Target, a bacterial DUF5615 domain-containing protein: MYKILSDECIHKDIIDALRLAGHKITTVHEIKMSGSTDLEVFNYAYKNKLVLFTFDRGFGDIFTFDISGSSGVVIESINQMDKGEIIDIAIAFFSELRDLQGKLVIIGKTKIRIIERQSF

Starting design, an 84-residue minibinder: MKLKITKEQFEKIEDYIKGYENVIVDTEYFLDENYNPVPIESRVYDVGGEEPSLILSADFPEGEYFIEFESESELNEFVKKVLN

The binder's second strand paired with the target's Lys111 to Arg117 strand and its flanking residues through backbone hydrogen bonds. Binder Ile24 reached target Ile62, and binder Tyr35 lay against the helix carrying target Asp88 and Ile89. All structures and binding effects here were computed, not measured. Each variant carried substitutions in the binder and was compared with the parent sequence, the best design up to that point.

## Ile24Ala and Tyr29Trp

This variant's predicted grip on the target was far looser than before. Ile24 had contacted target Ile62 and Arg117, and Tyr29 had lain against target Ile114. No reliable bound arrangement emerged, so lost hydrophobic contact and added bulk both remained possible causes.

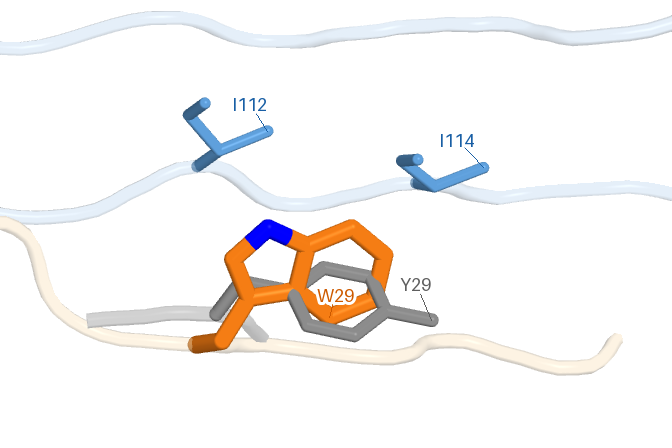
Tyr29Trp near target Ile112 and Ile114, with the old side chain gray, the new one orange and target residues blue. The close-ups each come from a single predicted structure, whose polar contacts are dashed; the text follows the consensus of the predictions, so the two can differ.

## Phe30Val

Predicted affinity was maintained. Phe30 had rested against target Lys111, whereas valine only grazed target Thr110, and binder Glu41 gained a salt bridge to that lysine. The aromatic ring appeared dispensable.

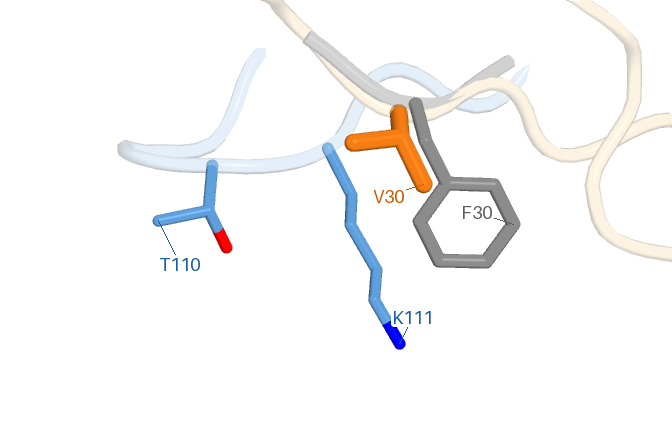
Phe30Val near target Thr110 and Lys111.

## Phe30Tyr and Tyr35Met

When these were introduced, modelled binding was weakened. Tyr30 only brushed target Thr110, and Met35 traded contact with target Asp88 and Ile89 for a faint touch on Ala92. Binder Glu28 also lost its salt bridge to target Lys111. Either substitution could have been responsible.

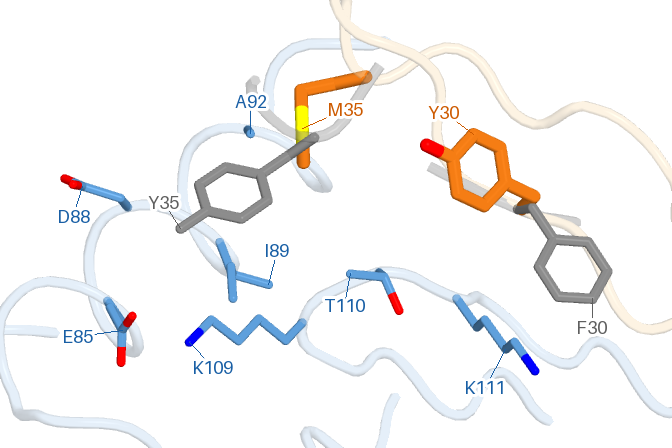
Phe30Tyr and Tyr35Met with target Asp88, Ile89, Ala92, Thr110 and Lys111.

## Ile24Ala and Asp26Asn

The predicted outcome was a large loss of affinity, with no dependable bound structure. Neutral asparagine could not reproduce Asp26's salt bridge to target Arg113. However, both variants containing Ile24Ala had lost a clear binding arrangement, making the shortened hydrophobic side chain a suspect, though it was never tested alone.

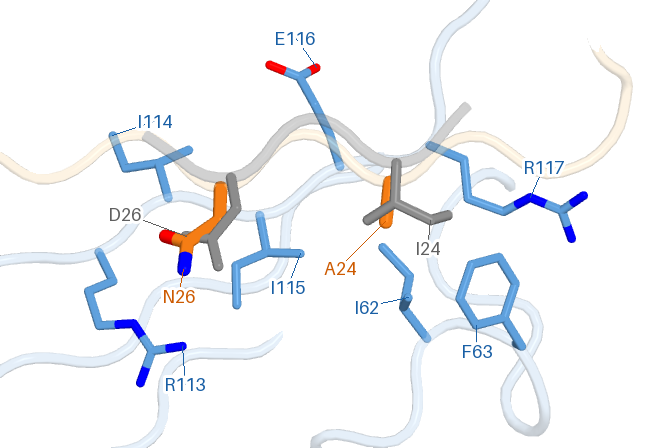
Ile24Ala and Asp26Asn with target Ile62, Arg113, Ile115 and Arg117.

## Leu31Ala

The computed grip was no tighter or looser. Alanine lost leucine's contact with target Lys111 but kept the backbone hydrogen bond to Thr110 and still met Ile112. Binder Tyr35 left target Asp88 for Phe93, Ile107 and Gly108, which may have compensated.

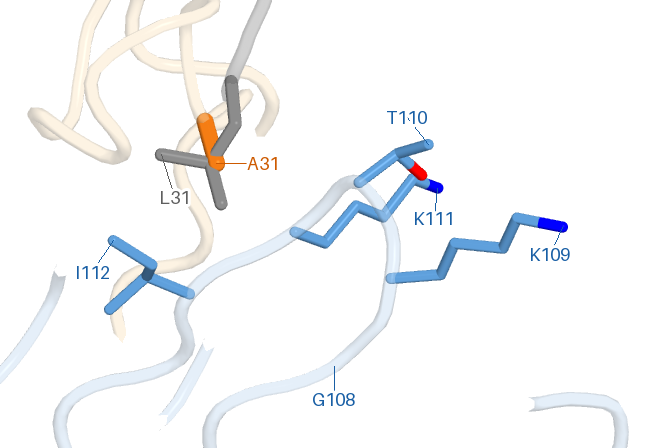
Leu31Ala beside target Gly108 to Ile112.

## Phe30Pro

Predicted affinity increased, and this variant became the parent sequence. Proline only skimmed target Thr110 and Lys111, and binder Tyr29 lost contact with target Ile114, so contacts did not explain the gain. Proline restricts the backbone and may have held the end of the strand in a shape suited to pairing.

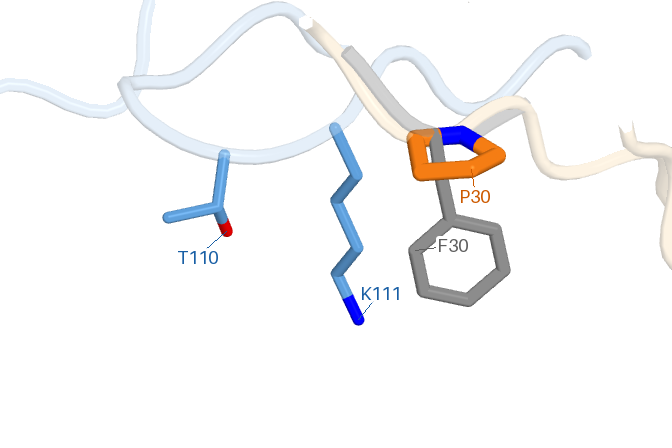
Phe30Pro near target Thr110 and Lys111.

## Asn76Phe

With Asn76Phe, modelled binding was essentially unchanged. Neither side chain made lasting contact with the target from this loop, so the added ring had no partner there.

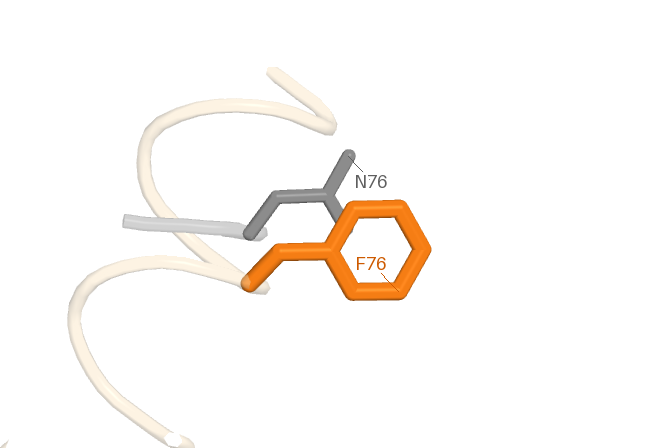
Asn76Phe, with no target residue close enough to draw.

## Leu3Ile

No change in affinity was predicted. This conservative swap in the first strand lay outside the interface. Binder Tyr29 regained contact with target Ile114, without evident benefit.

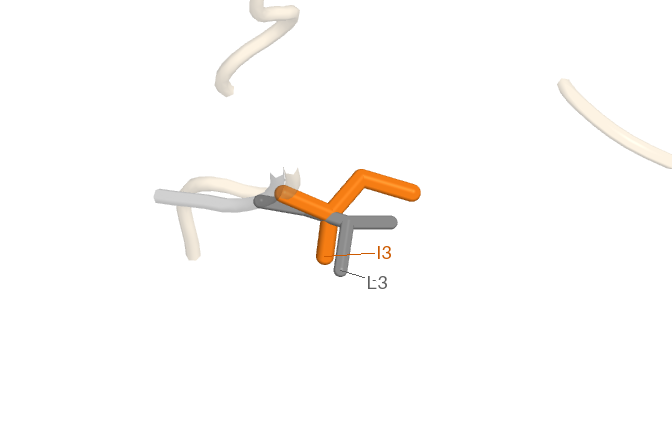
Leu3Ile, with no target residue within drawing range.

## Glu50Asp

The predicted grip stayed as it was. The loop kept its negative charge on a shorter side chain, and neither residue engaged the target.

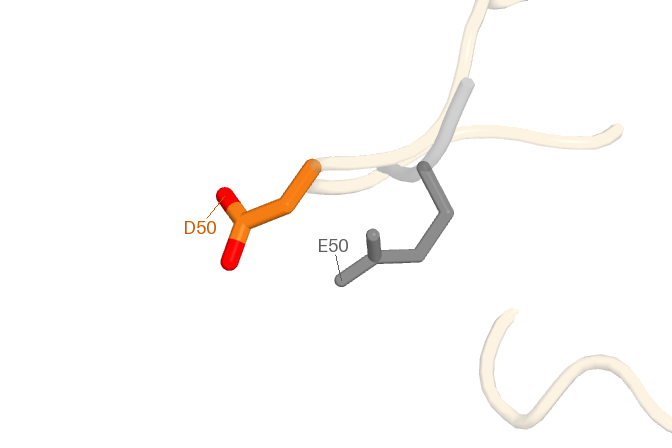
Glu50Asp, with no target residue near enough to show.

## Ile17Trp and Thr27Tyr

Computed affinity decreased. Tyr27 kept the backbone bond to target Ile114, added side-chain contact with Ile114 and Glu116, and hydrogen-bonded to Gln118. In the binder's first helix, Ile17 had grazed target Gln118 and Phe120, while tryptophan grazed only Phe120. The contacts offered little explanation, but either large ring might have strained the fit.

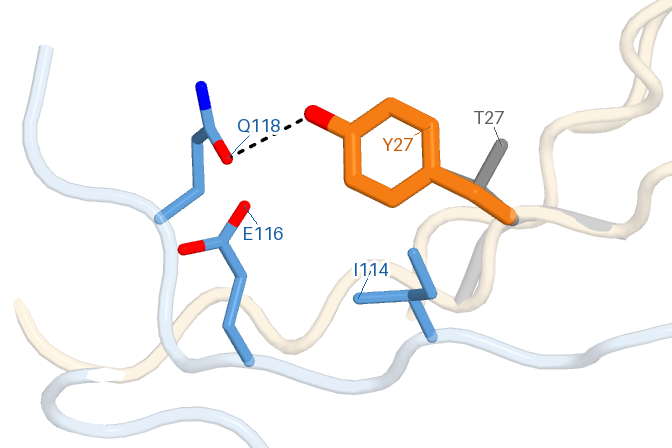
Thr27Tyr with target Ile114, Glu116 and Gln118.

## Pro30Ile and Ser42Asn

Introducing this pair greatly weakened predicted binding. Ile30 kept only a light touch on target Thr110, and position 42, in the third strand, made no steady contact before or after. Losing proline's rigidity plausibly contributed, but valine had been tolerated at position 30, so Asn42 could not be excluded as a cause.

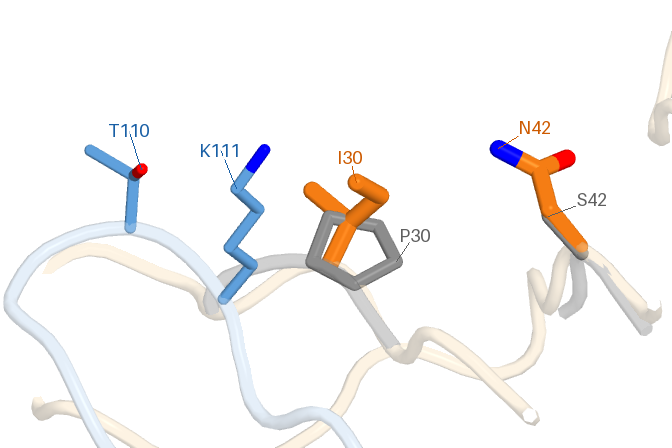
Pro30Ile and Ser42Asn, with target Thr110 and Lys111.

## Val23Ile

The prediction showed no change in affinity. The backbone bond to target Gln118 persisted, while side-chain contact moved from Gln118 to Phe120. Either branched, strand-favoring residue seemed adequate.

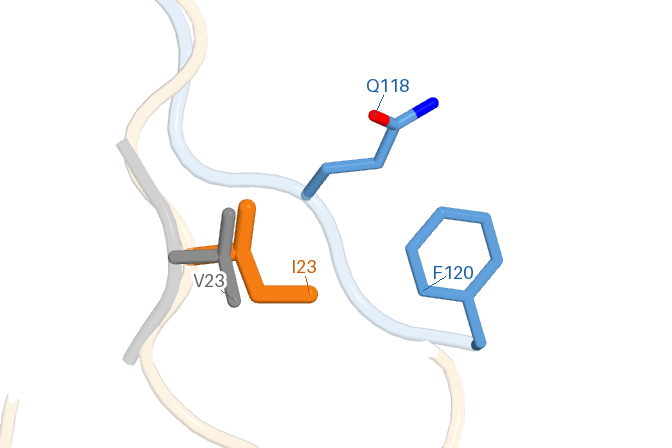
Val23Ile with target Gln118 and Phe120.

## Leu31Gln

The modelled grip was neither tighter nor looser. Glutamine kept leucine's contacts and added hydrogen bonds to the backbone of target Gly108, Thr110 and Lys111. These may only have repaid the cost of taking a polar amide out of water.

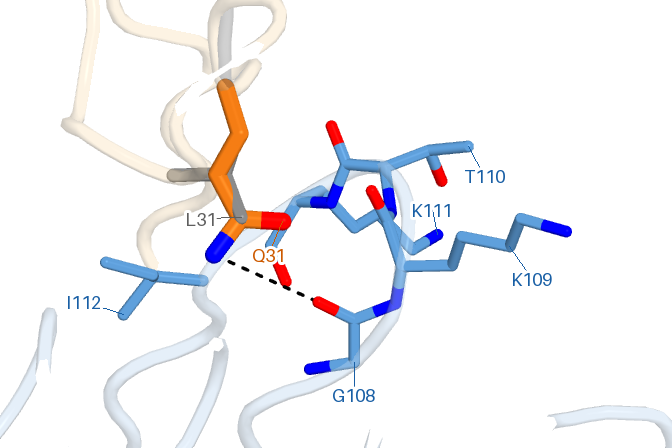
Leu31Gln beside target Gly108 to Ile112.

## Ile17Tyr and Leu31Ala

Predicted affinity fell sharply. Tyr17 made a hydrogen bond from its backbone to target Gln118, but binder Asn22 lost its bond to target Arg117. Ala31 kept its backbone bond to target Thr110, yet its side chain met only Ile112. Leu31Ala alone had been neutral, which pointed toward Tyr17, although that earlier test lacked Pro30.

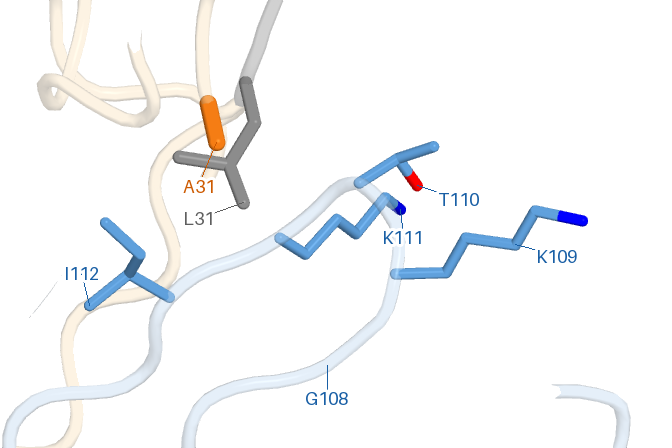
Leu31Ala next to target Gly108 to Ile112.

## Thr27Met

Thr27Met left computed binding essentially unchanged. Methionine preserved the backbone bond to target Ile114 and added contact with Ile114 and Glu116, while binder Ile24 lost contact with target Arg117. There was room for a longer side chain, but no apparent reward.

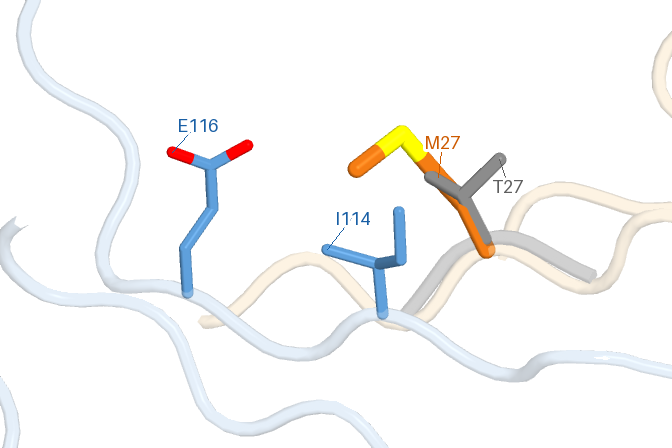
Thr27Met with target Ile114 and Glu116.

## Tyr35Gly and Pro37Ala

A loss of affinity was predicted. Tyr35 had covered target Asp88 and Ile89, and Pro37 had rested on target Ile112, but neither replacement held any contact. Less buried surface and a floppier loop were likely explanations, with each substitution's share unknown.

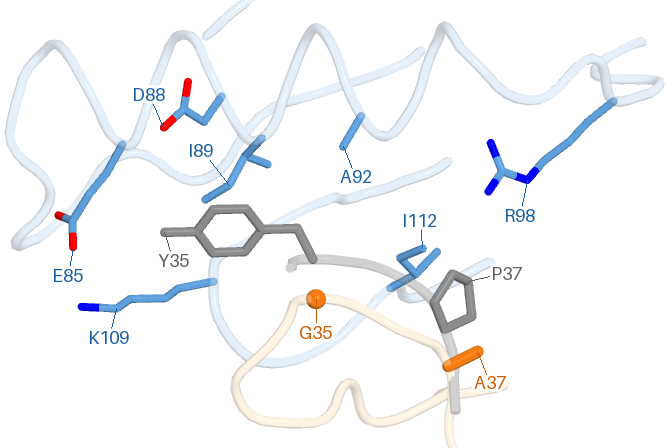
Tyr35Gly and Pro37Ala with target Asp88, Ile89 and Ile112.

## Ile40Lys and Ser71Ala

The predicted grip was tighter, and this variant became the parent sequence. Neither loop position engaged the target before or after. Elsewhere, binder Ile17 gained a backbone hydrogen bond to target Gln118, and binder Tyr29 again met target Ile114. The effect was presumably indirect and could not be assigned to either substitution.

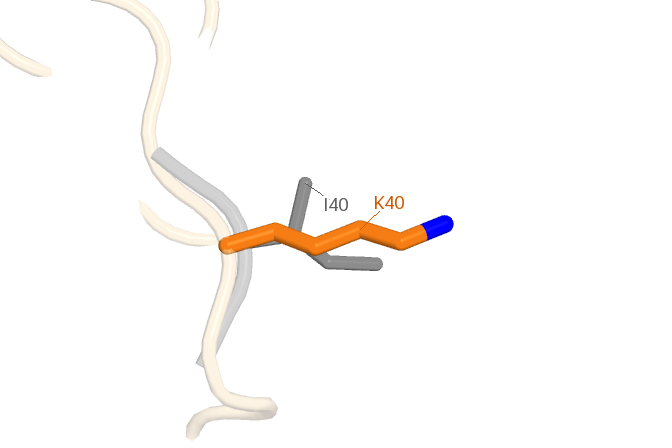
Ile40Lys, with no target residue close enough to draw.

## Tyr35Arg and Arg43Glu

Modelled affinity decreased. Tyr35 had contacted target Asp88, Ile89 and Lys109, whereas arginine met Ile89 and Ala92 and formed no salt bridge with Asp88. Position 43 stayed out of contact. A flexible, charged chain may have suited this patch less than a ring, though the charge reversal at 43 could also have mattered.

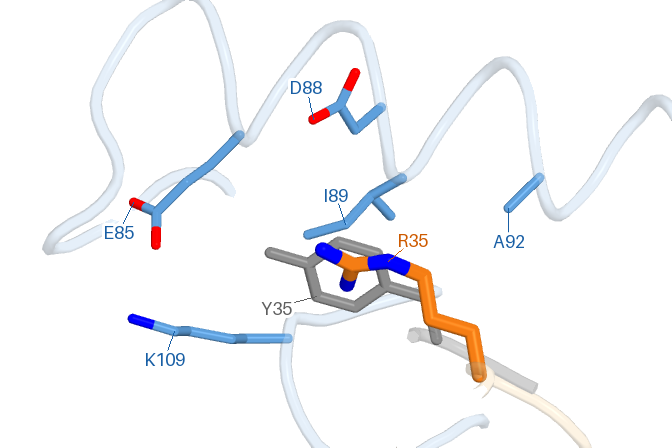
Tyr35Arg with target Asp88, Ile89, Ala92 and Lys109.

## What the target wants from a binder

The best design carried Phe30Pro, Ile40Lys and Ser71Ala. It was predicted to bind far better than the starting design, with a confidently modelled interface.

Final sequence: MKLKITKEQFEKIEDYIKGYENVIVDTEYPLDENYNPVPKESRVYDVGGEEPSLILSADFPEGEYFIEFEAESELNEFVKKVLN

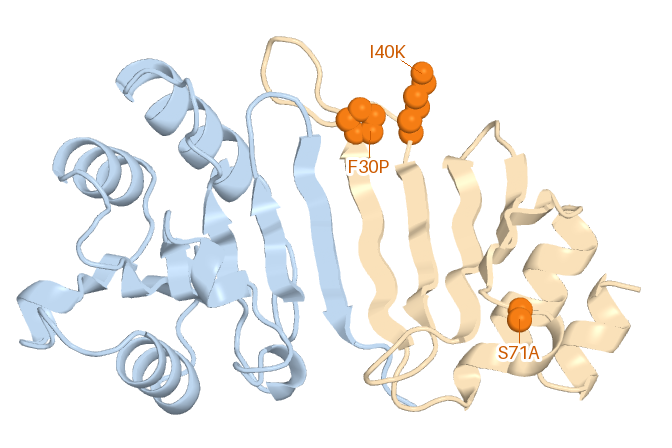
The final complex, with the target pale blue, the binder pale orange and side chains that differ from the start as orange spheres.

The predictions favored an intact strand pairing, with binder positions 23, 25, 27, 29 and 31 bonded through their backbones to target Gln118, Glu116, Ile114, Ile112 and Thr110. Side chains at 23, 27 and 31 tolerated substitution, but extra contacts there brought no predicted gain. Proline was favored at 30, and Lys40 with Ala71 helped as a pair.

The favored design also kept hydrophobic Ile24 against target Ile62, acidic Asp26 and Glu28 opposite target Arg113 and Lys111, Tyr29 over target Ile114, and aromatic Tyr35 against the target's helix. The predictions argued against shrinking Ile24, replacing Tyr35 or putting a large aromatic at 17, although each of those warnings rested on double substitutions.